# Mutating a minibinder against the Thoeris protein ThsB

The target was the Thoeris protein ThsB, a TIR-like domain-containing protein.

Target sequence: MKRRVFYSFHYQKDNWRVSQIRNIGAIEGNKIATDNEWEEVKRQGDLAIRYWINENLENRSCLIVLIGEETSTRKWVLYEIEEAWNRGMGVLGVYIENLKDNKGNFSQRGKNPFEKFNFQDDSFIPFSCIVPILDPEKFEMESFFTDLGGNSSYNIIGKNLEQYIEKAIEKRKGLGNIIKNV

Starting binder sequence: MKKRNRKVLEELISLVKNEKDYKQVRKFIREKGEKDGDPDGQDVKELLAALDERYAQALREQNQ

Folding the sequences together gives this model.
């Protein structure tokens, strides 16, 4: 059975980059709201946004944060991280700055959004150290030998995303502590 | 109703400040009851009662 996941990202900045990877393989992602659907939820206000997010997290096993340049500044991305982890979902990050936008441009690497959370117990282990992050740049030498250019981040993400999802789910099962945005 | 879903609705109730919020959260509680196949269940009744109490409190706060 496919894992059902929730992609969390900065829609306005990164939707083109995200569209490249959400159709990868045997992973069932959340339905991306049309611009009209998202505008309608936003028009209804903060409580509607919270309800919509929780409805879309339900019955999913993993949150995938697609980390672009400004992703860590988005309060709704941060809300999604907190809710997903605290409801028992796996959480992972994927750096996407080296996927091209619709103009063919890369972006700069954004800050790690998981650094904004602490466990609520007395653990000294930072939440950001627990969350698996798929970083295509760490595969750069392997990409050099196997990829013929252009879109090495896409290939690295495609080859590794399912493994990272399973890591994240397993990591969550091993930890019962909840997190809070600091 | 699943424990997490009830907790989410309880959090939304706590944030109700005006009539718009009240009507929205009432709709959400009823929608969740319908989705669960138990629109008149104990969770729904308790949440609607808690919402009414929260809204009454919000009205008292506005009249200060």
């Amino acid at each position: 059975m496919k894992r059902r996941v929730f992609y969390s990202f900065h829609y306005q900045k990164d939707n083109w980059r995200v569209s490249q990877i959400r159709n990868i393989g045997a992973i069932e992602g959340n339905k991306i709201a049309t611009d009209n659907e998202w505008e309608e939820v936003k028009r209804q206000g903060d409580l509607a946004i919270r309800y919509w997010i929780n409805e879309n997290l339900e019955n999913r096993s993993c949150l995938i944060v697609l980390i672009g340049e400004e992703t860590s500044t988005r309060k709704w991305v941060l809300y999604e991280i907190e809710e997903a982890w605290n409801r028992g979902m796996g959480v992972l990050g994927v750096y996407i700055e080296n996927l091209k936008d619709n103009k063919g441009n890369f972006s700069q690497r954004g800050k790690n959004p998981f650094e904004k959370f602490n466990f609520q117990d007395d653990s000294f282990i930072p939440f950001s150290c627990i969350v698996p992050i798929l970083d295509p740049e760490k595969f750069e030498m392997e990409s050099f030998f196997t990829d013929l250019g252009g879109n090495s981040s896409y290939n690295i993400i495609g080859k590794n995303l399912e493994q990272y999802i399973e890591k994240a789910i397993e990591k969550r099962k091993g930890l019962g502590n909840i997190i809070k945005n600091v | 109703m699943k424990k997490r879903n009830r907790k989410v609705l309880e959090e939304l109730i706590s944030l109700v400040k005006n009539e718009k919020d009240y009507k929205q959260v009432r709709k959400f509680i009823r929608e969740k009851g319908e989705k669960d196949g138990d629109p008149d269940g104990q969770d729904v009744k308790e949440l609607l009662a808690a919402l009414d109490e929260r809204y009454a409190q919000a009205l008292r706060e506005q009249n200060q």

All structures and binding outcomes described here were predicted by computation, and none was measured in an assay.

1. The first step, N5Q/F28M/E31Q, gave a severely impaired binder by prediction. In the starting design, which served as the baseline, N5 in binder helix 1 hydrogen-bonded to target E58. In binder helix 2, F28 lay against target A48 and Y51, while E31 only grazed Y51. The variant could not be placed reliably on the target, so its contacts were unknown. Replacing a flat ring with flexible methionine may have loosened the fit, but the three mutations could not be judged separately.

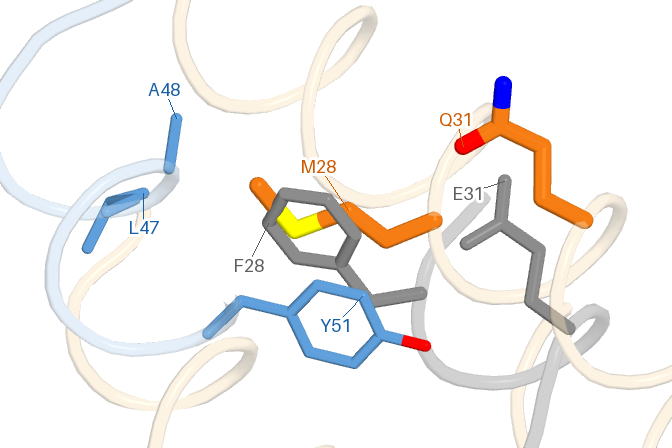
Binder mutations F28M and E31Q near target L47, A48 and Y51, with old side chains in gray, new ones in orange and target residues in blue. Only one of the repeated predictions is pictured each time, with dashes for its possible hydrogen bonds; the text follows the consensus of the predictions, so the two can differ.

2. Applied to the baseline, K2P/D21S/E31R strongly disfavored predicted binding. K2, in the binder's N-terminal loop, had hydrogen-bonded to target N59, and D21 in helix 2 had rested on target L47. Proline has no hydrogen-bond donor, serine offers little packing surface, and arginine reversed the charge at binder position 31. Any of these might have mattered, and no dependable model of the complex emerged to distinguish them.

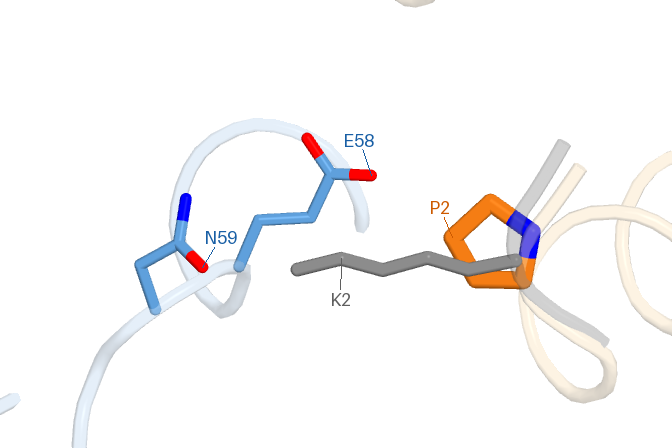
Binder mutation K2P with target E58 and N59.

3. The model suggested that V8H/R30K raised affinity above the baseline. V8 in binder helix 1 had touched only target N54. Histidine, with its larger, polar ring, packed against both R50 and N54 and formed a hydrogen bond to N54. Binder E31 also gained a hydrogen bond to target Y51. Position 30 in helix 2 made no lasting contact as either arginine or lysine, so V8H was the likelier contributor, although it was not tried alone. Both mutations entered the baseline.

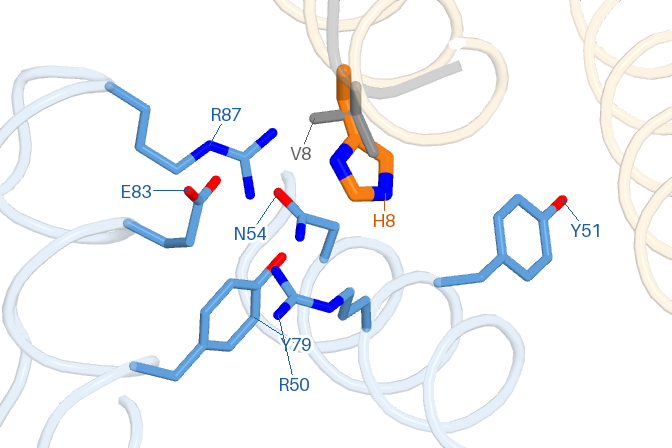
Binder mutation V8H among target R50, Y51, N54, Y79, E83 and R87.

4. R4Y was expected to come out ahead of the baseline if tested. R4 in binder helix 1 had formed a salt bridge with target E83, but it also lay against target R87, bringing two positive charges together. Tyrosine hydrogen-bonded to E83 and packed on N86 and R87. The gain probably came from keeping a polar link to E83 while presenting an uncharged ring to the arginine. Elsewhere, binder N5 acquired a hydrogen bond to target R87, binder L9 settled against target Y51, and the bond from binder K2 to target N59 reappeared. R4Y was carried forward.

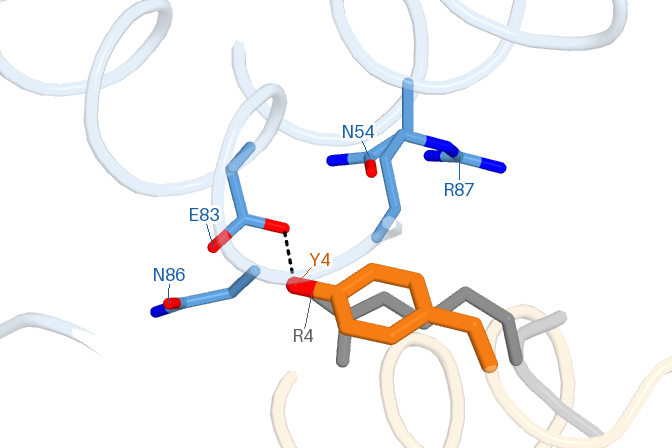
Binder mutation R4Y with target N54, E83, N86 and R87.

5. For K20E/K32Y, the computed verdict was a much poorer binder. Both positions lay in binder helix 2, where K20 had hydrogen-bonded to the backbone of target Q44, and K32 had packed on target Y51 while forming salt bridges with E55 and E58. The variant's position on the target was uncertain. Tyrosine cannot form salt bridges and glutamate cannot donate a hydrogen bond as lysine does, so either mutation could have been costly.

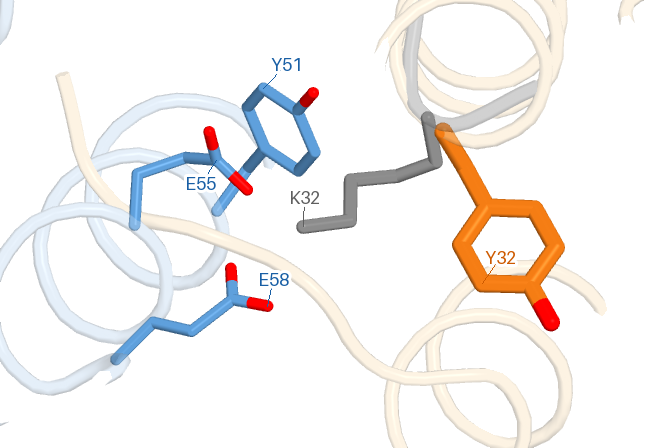
Binder mutation K32Y, with the variant laid onto the earlier design's pose, beside target Y51, E55 and E58.

6. F28W/K32E/K35Q weighed heavily against binding in the prediction. In the baseline, K32 and K35 of binder helix 2 both paired with target E55, and K32 also reached E58. The mutations removed both positive charges and put a negative one in their stead, which plausibly turned attraction into repulsion. Tryptophan may also have been too bulky for the space by target A48 and Y51. Without a trustworthy bound structure, both explanations remained inferences.

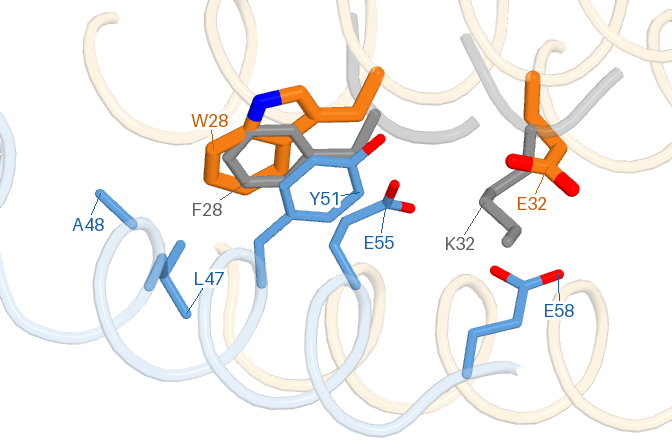
Binder mutations F28W and K32E with target L47, A48, Y51, E55 and E58.

7. A58V left modelled affinity about where it was. This position in binder helix 3 had no persistent contact with the target as alanine or as valine, so the added bulk had no evident partner there. The baseline was unchanged.

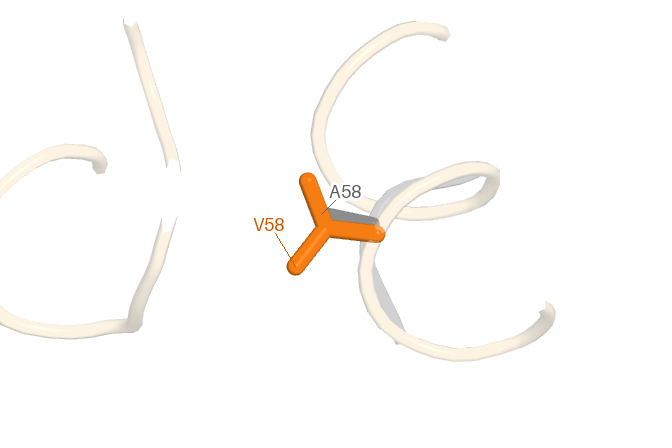
Binder mutation A58V, with no target residue close enough to be drawn.

8. R6K/A56E/A58V was predicted to outperform the baseline. Position 6 in binder helix 1 and positions 56 and 58 in helix 3 made no sustained contact with the target before or after mutation, so the contacts did not explain the gain. Since A58V alone had been neutral, the other two mutations or the combination presumably mattered. All three were retained in the new baseline.

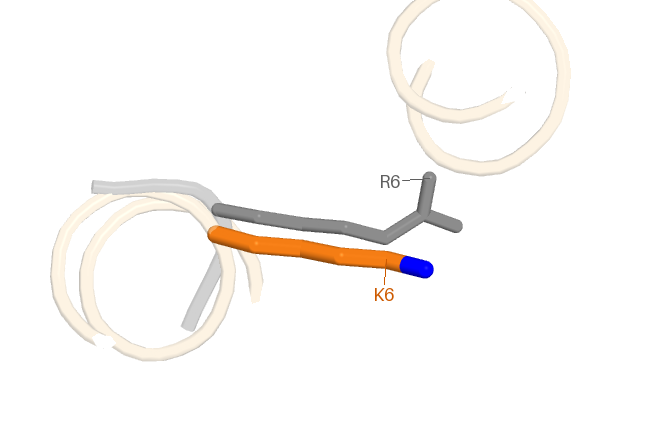
Binder mutation R6K, with no target residue near enough to appear.

9. H8T was judged by the calculation to be an impaired binder. Threonine kept contact with target N54 but lost histidine's hydrogen bond to it and its packing on R50. The hydrogen bond between binder E31 and target Y51 also disappeared. The short, polar side chain apparently covered less of the target helix, and its hydroxyl found no partner on the target in return. H8 stayed in the baseline.

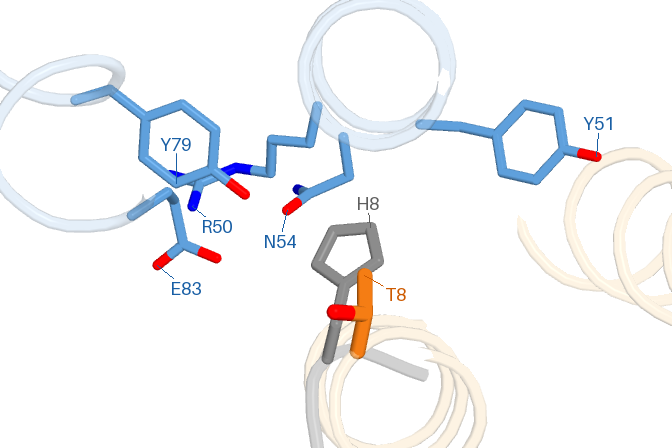
Binder mutation H8T among target R50, Y51, N54, Y79 and E83.

10. Introduced into the baseline, H8V/E31Q/K32R was roughly neutral for predicted binding. Valine, like threonine, touched only target N54, and binder Q31 merely brushed target Y51 where E31 had hydrogen-bonded to it. Binder R32 preserved the salt bridges to target E55 and E58. Two new contacts may have offset the losses: binder L12 packed on target L47, and binder K35 formed a salt bridge with target E58. The variant was not adopted.

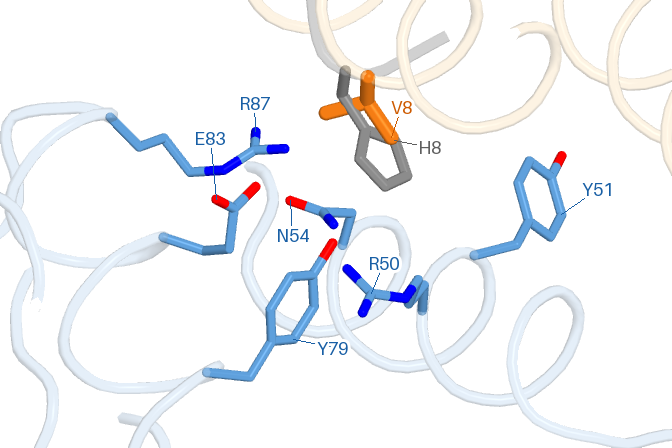
Binder mutation H8V with target R50, Y51, N54, Y79, E83 and R87.

11. According to the model, H8V/K32R/D40E left affinity essentially unchanged. Binder V8 again gave up the packing on target R50 and the hydrogen bond to N54, while binder L12 again reached target L47. Binder R32 held both salt bridges, suggesting that either long, positive side chain could serve there. Position 40, in a binder loop, did not engage the target as either acid. The baseline was kept.

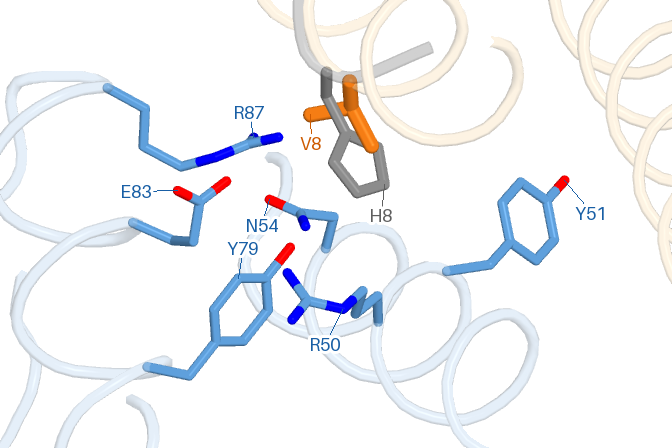
Binder mutation H8V beside target R50, Y51, N54, Y79, E83 and R87.

12. D21E/F28L was expected to fall far behind the baseline in a test. Binder D21 had packed on target L47, and binder F28 on target A48 and Y51, but no convincing arrangement was found for the variant. Both mutations look conservative, yet glutamate extends a charge farther out, and leucine lacks the broad aromatic face of phenylalanine. The outcome suggested a demanding fit along this part of helix 2, without showing which mutation disturbed it.

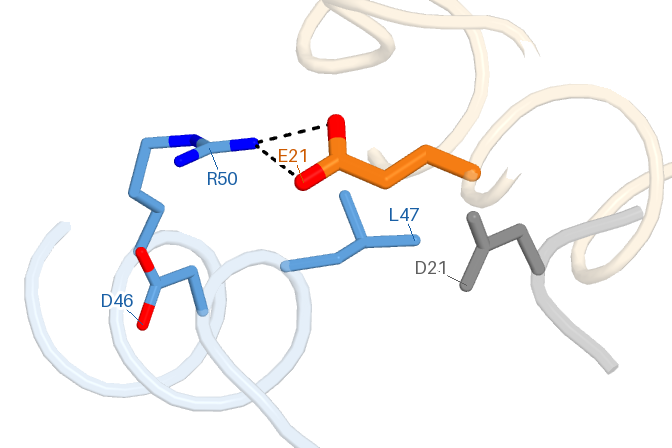
Binder mutation D21E near target D46, L47 and R50.

13. The predicted verdict on H8V/E31Q was an equivalent binder, and the baseline stood. The hydrogen bonds from binder positions 8 and 31 to target N54 and Y51 were lost, as was the packing of position 8 on R50, while binder L12 gained contact with target L47. Those bonds therefore seemed dispensable, and K32R had not been needed for the even result in step 10. Valine may have fared better than similarly sized threonine because it was nonpolar, or because it came with the L12 contact, although H8V was never tried alone.

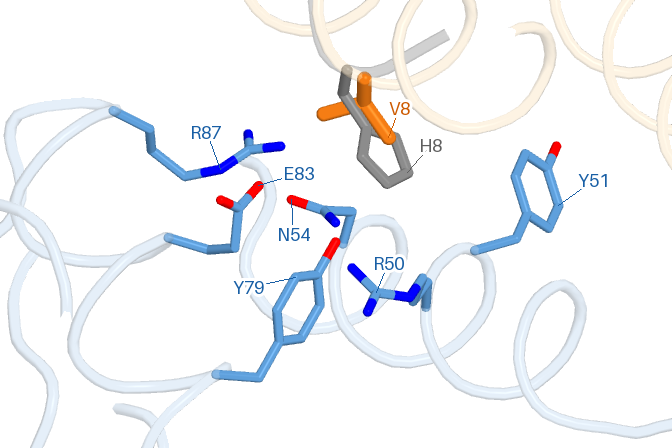
Binder mutation H8V and the surrounding target residues R50, Y51, N54, Y79, E83 and R87.

14. L9E/E11Y/F28V sharply disfavored binding in the model. Binder L9 and F28 had both packed on target Y51, from helices 1 and 2 respectively. Binder E11 had formed a salt bridge with target R50, despite lying near the like charge of target E83. The variant had no well-defined binding position. A charge at position 9 and a small side chain at position 28 probably deprived Y51 of nonpolar cover, while tyrosine could not maintain the salt bridge, but the individual effects were unresolved.

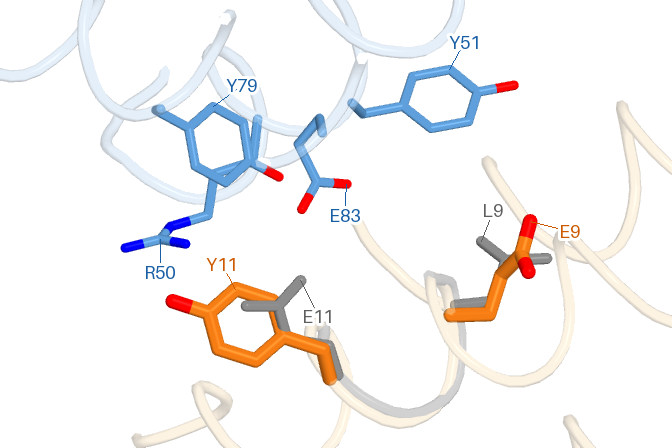
Binder mutations E11Y and L9E, with the variant laid onto the earlier design's pose, near target R50, Y51, Y79 and E83.

15. The model put the affinity of Y4K/N5Q far below that of the baseline. Binder Y4 had hydrogen-bonded to target E83 and packed on E83, N86 and R87, whereas lysine made only a hydrogen bond to the R87 backbone. Binder N5 had hydrogen-bonded to target E58 and R87, whereas the longer glutamine just skimmed E55 and E58. Binder H8 gained a hydrogen bond to the backbone of target R50 and packing on Y51, but binder E31 lost its bond to target Y51 and binder K32 its salt bridge to target E58. Restoring a positive charge near R87 may have hurt, in keeping with step 4, though N5Q could also have been responsible.

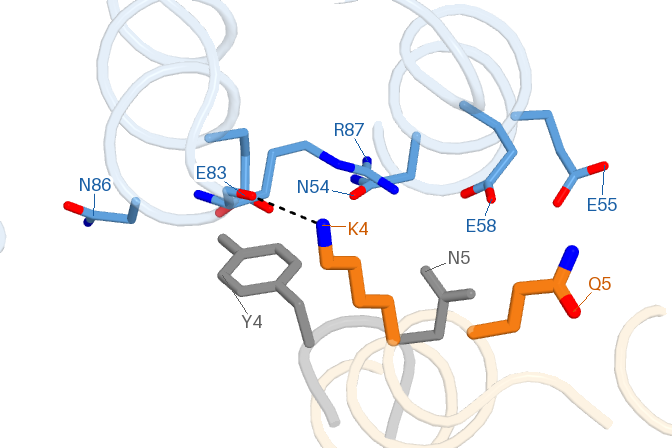
Binder mutations Y4K and N5Q with target N54, E55, E58, E83, N86 and R87.

The best design was the baseline established in step 8, which carried R4Y/R6K/V8H/R30K/A56E/A58V. It was predicted to bind far better than the starting design, and its interface was modelled with confidence.

Final binder sequence: MKKYNKKHLEELISLVKNEKDYKQVRKFIKEKGEKDGDPDGQDVKELLAALDERYEQVLREQNQ

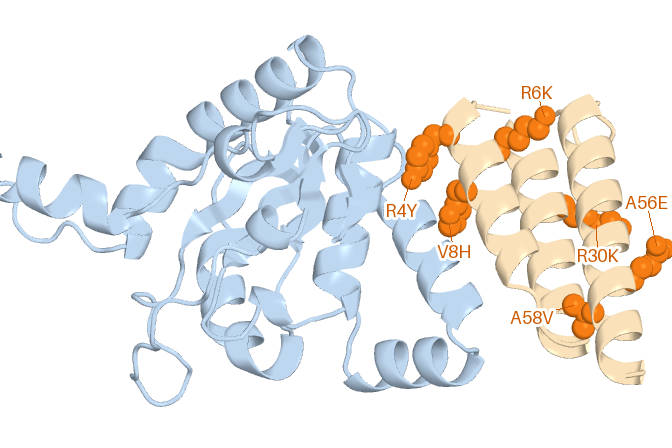
The whole final complex, with the target in pale blue, the binder in pale orange and side chains that differ from the start as orange spheres.

Overall, the predictions favored a binder whose first two helices covered target L47, A48, R50 and Y51, chiefly with L9, L12, L15 and F28. Binder D21 added packing on target L47, and binder Q24 bonded to the backbone of target Q44. Around this core, the preferred design placed tyrosine at binder position 4 against target E83, N86 and R87, asparagine at 5 between E58 and R87, and glutamate at 11 opposite R50. Target E55 and E58 appeared to call for positive side chains, supplied by lysine or arginine at binder position 32 and lysine at 35. Histidine suited position 8, although valine matched it in combinations, and the hydrogen bond from binder E31 seemed optional.

The clearest things to avoid, each supported by a single mutation, were arginine in place of tyrosine at binder position 4 and threonine at position 8. The predictions also cautioned against replacing F28, lengthening N5 or removing the positive charge at 32. Every variant with one of those changes was predicted to bind far worse, but each also carried other mutations.